Mutating a minibinder against UPF0102 protein HY074_12455

The target is UPF0102 protein HY074_12455, from a Deltaproteobacteria bacterium.

Target sequence: MEKKPDLKPGPSTRERGLAAELLVRRHLVAGGFAFIESNFYWKGGELDLIFLDQAGVLVFVEVRSAADDSAWLRYTVSGAKQRRLINTALRYRMIRDFARRLPYRFDMAWVEGTRVEHWKNVLMT

Starting binder sequence: MSREDREEARRLRRQLRRLTKAAIDRYREAERVGERGSPASQREAERIKNNADEIVYQIADVREKLRELARQ

A model of the two together, with the target as the first chain:
Amino acid sequence: MEKKPDLKPGPSTRERGLAAELLVRRHLVAGGFAFIESNFYWKGGELDLIFLDQAGVLVFVEVRSAADDSAWLRYTVSGAKQRRLINTALRYRMIRDFARRLPYRFDMAWVEGTRVEHWKNVLMT
Amino acid sequence: MSREDREEARRLRRQLRRLTKAAIDRYREAERVGERGSPASQREAERIKNNADEIVYQIADVREKLRELARQ
């Protein structure tokens, strides 16, 4: 008979990340966005959440939270992170043929507790 | 841009709004069906997402027509 695992105190970093992503997904869907998919991975890069906005724009949303980042970091994306996001998004658009011809942008969502702040167009390219 | 081009652009923007709403509705339906969690529900959700993707191809076509009008 297999032993049931004990419940651990507090959620793991991955569990907190998934909870934050779910909050953001619900927030943006309530605001009129359509969720397409999450967690697209390519060669060390990741796109957290992918939506279609009400204007038909493909929106890649990076999710950040107070639990995982300091408050001063919520407004910055390092040059290395920007490059990974852009490269992963280009690969996404090549693999998902419907996305290849859509306009796109990068947004950020900051999660604090259950509150979501959404910042549009955070990469200046 | 001529008056004719402005009228066509307005028609295309209306079409874009209709297609975008249709795609959003289909993606939301796929999400609702997928939340049931069974393998059958997940396969149905994927079919619905593929239908939404087809609408997005139409959105892209309309956007290209709008870009072409802006060049004229």

All structures and binding outcomes described here are computed predictions, and none has been checked by experiment.

The first mutant changes E to N at position 31, in the binder's first helix. The starting design has no reliable placement on the target, so E31 has no assignable contacts. The mutant is predicted to bind more weakly. It cannot be placed either, which leaves the cost of removing this negative charge unexplained.

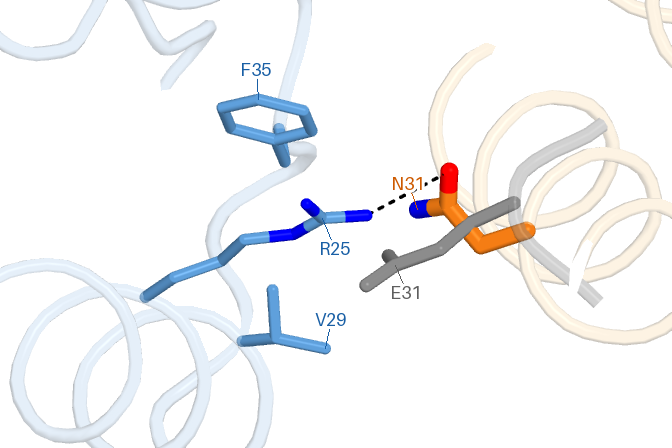
E to N at position 31, with the old side chain in gray, the new one in orange, and target R25, V29 and F35 in blue. The close-ups each come from a single predicted structure, whose polar contacts are dashed; some don't hold up in repeat predictions, and the text doesn't count them.

The next mutant combines I to L at position 24 with two mutations in the second helix, Y to A at position 57 and R to I at position 63. None of the old residues has a known partner. Computed binding goes down. There is still no dependable model of the complex from which to assign blame.

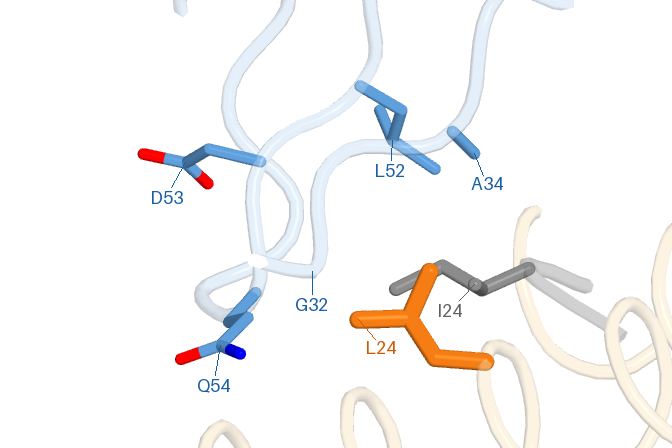
I to L at position 24, with target A34, L52 and Q54.

Again from the starting design, with its contacts undefined, Y to F at position 27 is paired with E to N at position 31. The pair is predicted to be deleterious. The binder remains unplaced, and the starting sequence stays the working design.

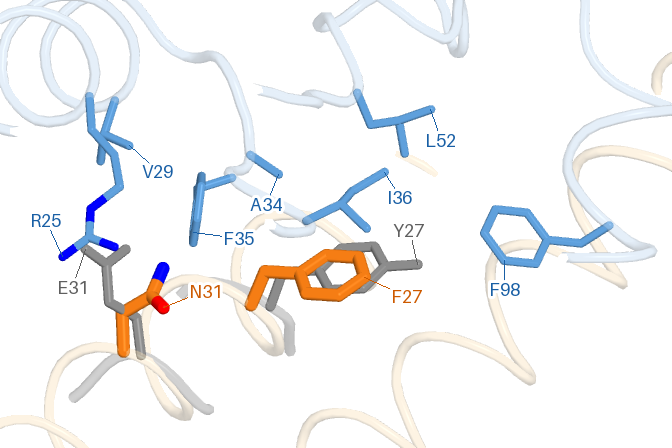
Y to F at position 27 and E to N at position 31, with target R25, A34, F35 and I36.

A single mutation follows, V to A at position 56, in the second helix, where the valine has no defined contacts. The result is a large predicted gain. The binder now settles into a definite position, with its A56 against target F98. Valine branches close to the backbone and may hold the helix away from this ring, whereas alanine allows a close approach and is also the better helix former. A56 enters the working design.

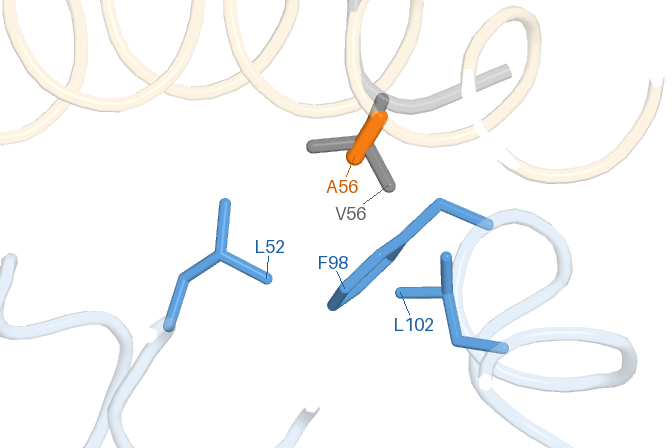
V to A at position 56, with target L52, F98 and L102.

Three second-helix mutations come together: D to W at position 53, R to Q at position 63 and E to Y at position 64. In the working design, D53 lies against target F98, R63 hydrogen bonds to the backbone of target A55 and rests on target P103, and E64 grazes target R101. Predicted affinity is much lower, and the binder's position becomes uncertain. The new rings may crowd the interface, or the arginine's contacts may be missed; these effects cannot be separated.

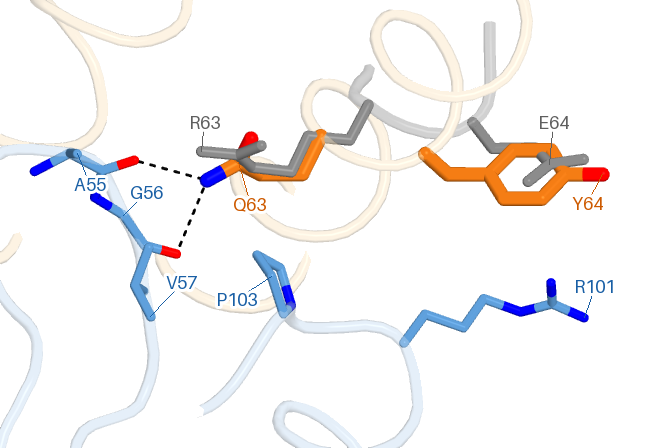
R to Q at position 63 and E to Y at position 64, with target A55, R101 and P103.

Another mutant carries Y to K at position 27, R to H at position 28 and I to M at position 59. Binder Y27 sits against target A34, I36 and L52, binder R28 hydrogen bonds to the backbone of target V29 and F33, and binder I59 touches target L102. The combination is predicted to be neutral. The binder docks differently, however, and none of the new residues keeps a consistent contact. The alternative arrangement apparently makes up for what is lost, so the result says little about the value of the old contacts. The working design is unchanged.

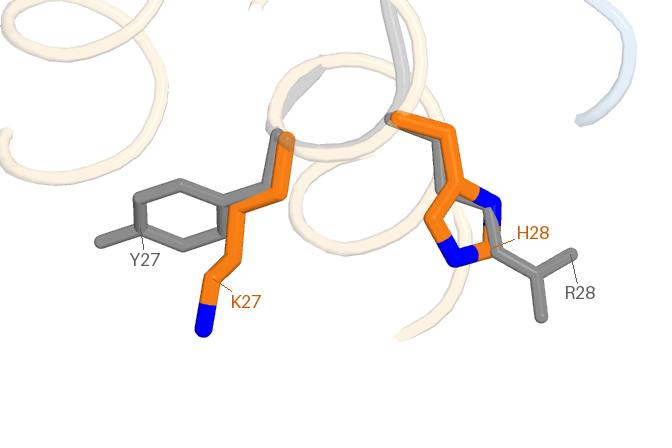
Y to K at position 27 and R to H at position 28, with the old binder superimposed on the mutant's placement.

Next come E to D at position 31, A to G at position 56 and Y to F at position 57. Binder E31 forms a salt bridge with target R25 and touches target F35. Binder A56 and Y57 both meet target F98, and the tyrosine also reaches target D97. Computed binding goes down sharply, leaving no trustworthy bound structure. Any of the three could contribute: aspartate has less reach, glycine loses a methyl and destabilizes helices, and phenylalanine lacks the hydroxyl.

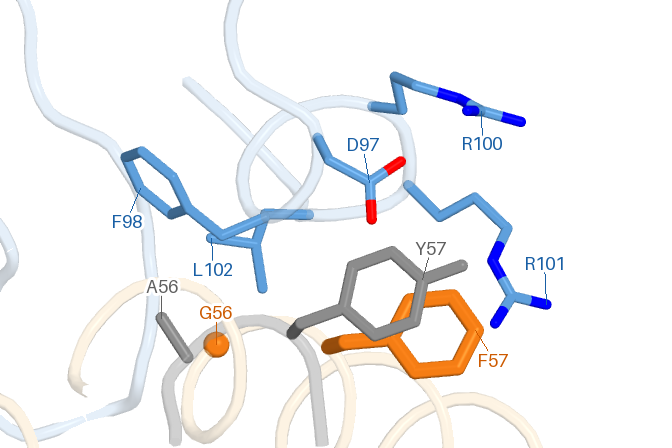
Y to F at position 57 and A to G at position 56, with target D97, F98 and L102.

E to S at position 31 is then tested with D to Y at position 53. These replace the glutamate that meets target R25 and F35 and the aspartate beside target F98. This mutant is predicted to bind far more weakly and cannot be placed reliably. Serine cannot form the salt bridge, and tyrosine may be too bulky at position 53, although neither mutation is tested alone.

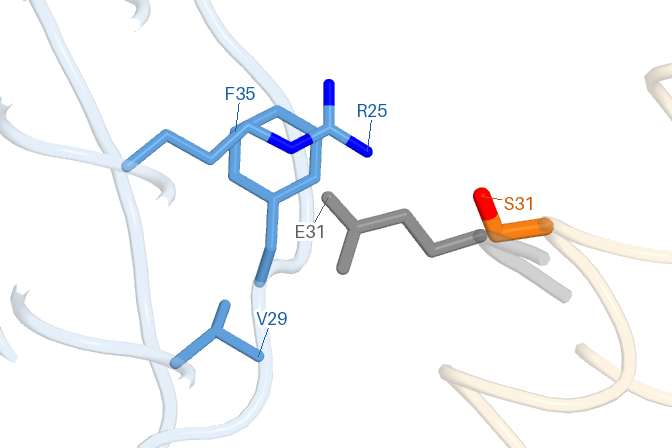
E to S at position 31, with target R25, V29 and F35.

Two arginines are replaced next: R to N at position 28 and R to M at position 63. The first hydrogen bonds to the target backbone at V29 and F33, while the second does so at A55 and also touches target P103. Predicted affinity is much higher. Binder N28 only brushes target V29, F33, A34 and F35, and binder M63 lies against target G56 and P103. Methionine plausibly suits this small uncharged patch, and removing positive charges may ease repulsion from target R25 and R101. Neither mutation can be credited alone, and both join A56 in the working design.

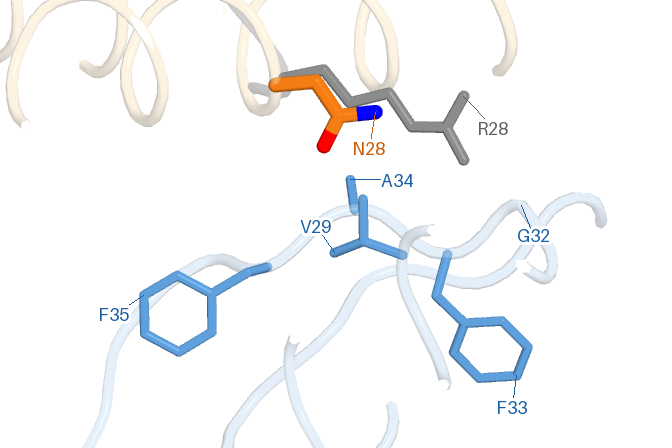
R to N at position 28, with target V29, F33, A34 and F35.

Y to F at position 27 is now made by itself, removing the hydroxyl from the ring that covers target A34, I36 and L52. The outcome is a large predicted loss, and the binder no longer has a clear position. The hydroxyl seems to matter in this sequence, but the tyrosine's contacts do not explain why.

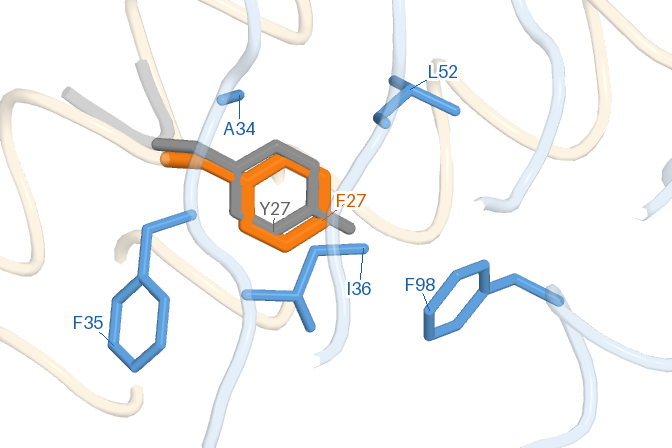
Y to F at position 27, with target A34, I36, L52 and F98.

The following mutant changes N to A at position 28, where asparagine lightly touches target V29 and F33 through F35. It is predicted to be strongly deleterious. Alanine makes no lasting contact with the target. It is probably too short to reach this stretch and has no polar side chain to offer its backbone, which suggests that even a light contact can matter.

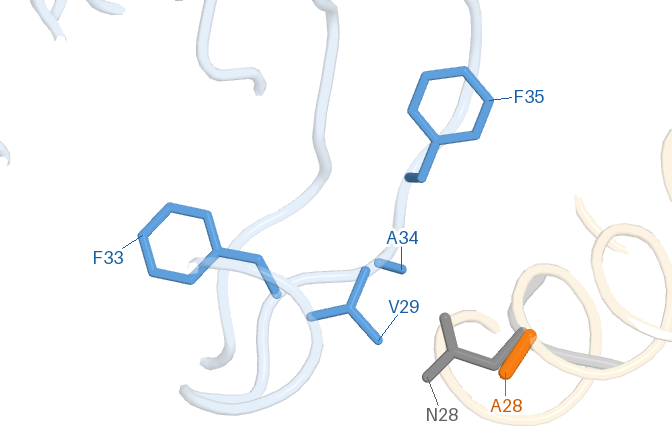
N to A at position 28, with target V29, F33, A34 and F35.

N to F at position 28 is combined with K to E at position 49 and Y to H at position 57. Binder N28 skims the target around F33, binder K49 leans on target I36 from the second helix, and binder Y57 covers target D97, F98 and R101. Predicted affinity is far lower. With no credible docked structure, the effects of added bulk, reversed charge and a smaller ring cannot be told apart.

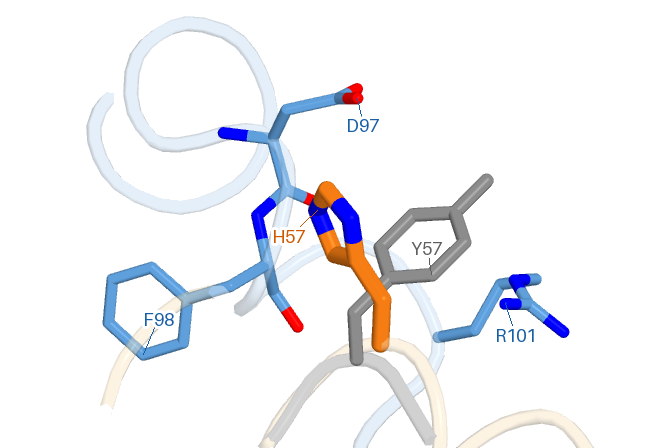
Y to H at position 57, with the mutant superimposed on the working design's placement beside target D97, F98 and R101.

Two neighbors change next, I to L at position 59 and A to R at position 60. Both old residues touch target L102, and the alanine also meets target R101. Computed binding goes down steeply. Binder L59 keeps the contact with target L102 and binder M63 gains one, but binder R60 touches only target R101, which loses its salt bridge to binder D61. The likely cause is the long, positive arginine displacing or repelling target R101, though the leucine may contribute.

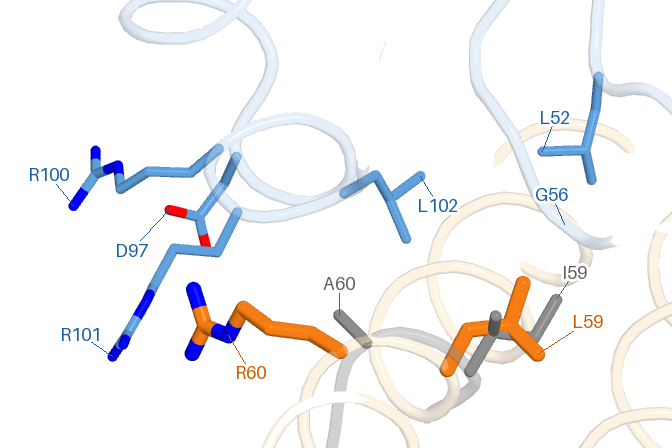
A to R at position 60 and I to L at position 59, with target R101 and L102.

Another combination brings E to M at position 31, A to N at position 56 and Y to W at position 57. The old residues meet, respectively, target R25 and F35, target F98, and target D97, F98 and R101. A large predicted loss follows, with no settled binding position. Methionine gives up the salt bridge, and larger residues at positions 56 and 57 may overfill the space around target F98, as valine at 56 may have done.

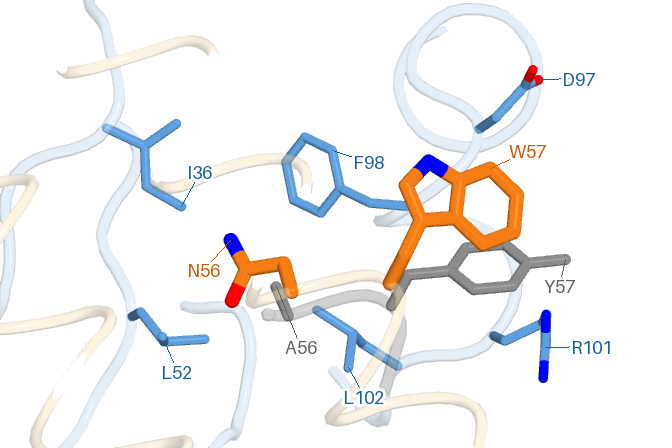
Y to W at position 57 and A to N at position 56, with target D97, F98, R101 and L102.

K to E at position 49 is then tested alone, replacing the lysine that rests on target I36. The mutant is predicted to bind much more weakly, and its contacts cannot be assigned. Glutamate offers less hydrocarbon for packing and may be repelled by the adjacent target residue, E37. This mutation could be enough to account for the earlier loss in the triple mutant containing it.

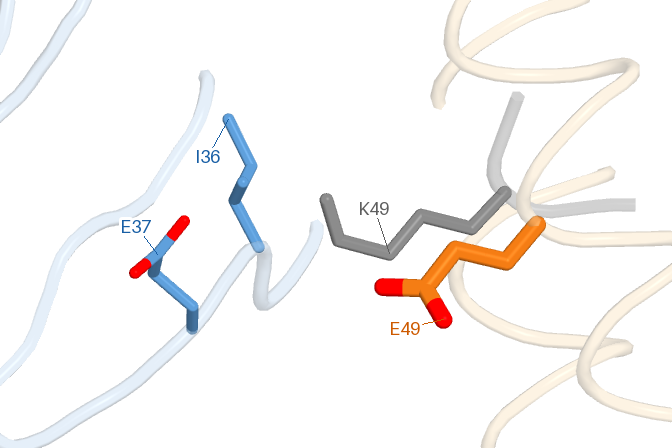
K to E at position 49, with target I36 and E37.

A further mutant joins E to R at position 7, Y to F at position 27 and D to E at position 53. Binder E7 has no regular partner on the target, binder Y27 covers target A34, I36 and L52, and binder D53 touches target F98. This mutant is predicted to bind more tightly and becomes the working design.

Binder R7 also has no regular partner, while binder E53 stays against target F98. Binder F27 keeps target A34 and I36 but exchanges L52 for F98. Elsewhere, binder N28 gains a hydrogen bond to the backbone of target F33, and binder K49 trades its packing against target I36 for a hydrogen bond to that residue's backbone. Since F27 alone was predicted to be strongly deleterious, its effect appears to depend on its companions, perhaps through a small shift of the helices.

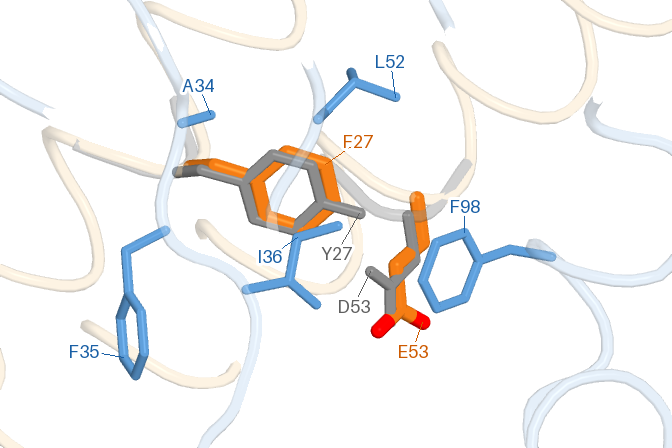
Y to F at position 27 and D to E at position 53, with target A34, I36, L52 and F98.

This last mutant is the best design overall, with a confidently modelled interface and far higher predicted affinity than the start. It carries the new residues R7, F27, N28, E53, A56 and M63.

Final binder sequence: MSREDRREARRLRRQLRRLTKAAIDRFNEAERVGERGSPASQREAERIKNNAEEIAYQIADVMEKLRELARQ

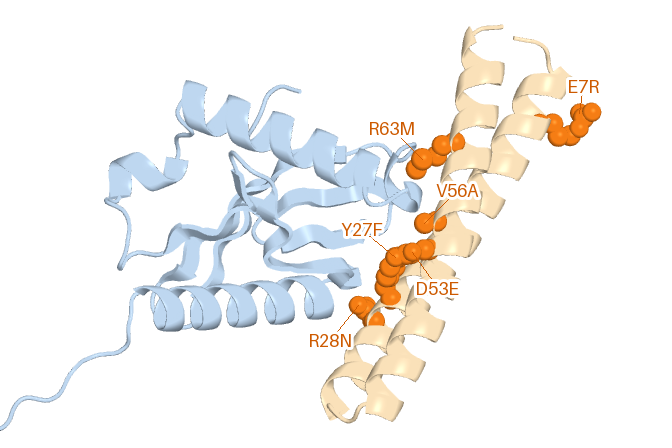
The whole final complex, with the target in pale blue, the binder in pale orange and the side chains that differ from the start as orange spheres.

On the binder's first helix, the predictions favor an aromatic ring at position 27 over target A34 and I36, an asparagine at 28 bonding to the backbone of target F33 and F35, and glutamates at 31 and 35 paired with target R25. Binder T20 and I24 add packing against target Q54.

On the second helix, they favor a small alanine at 56 against target F98, flanked by binder E53 and Y57, with the tyrosine hydrogen bonding to target D97. They also favor lysine at 49 beside target I36, nonpolar side chains at 59 and 63 for target L102 and P103, and a small residue at 60 that leaves binder D61 free to pair with target R101.

Single mutations argue against valine at 56, alanine at 28, glutamate at 49, and phenylalanine at 27 without its accompanying changes. Less directly, the combined mutants suggest avoiding large rings at 53, arginine at 60 and any replacement of the glutamate at 31.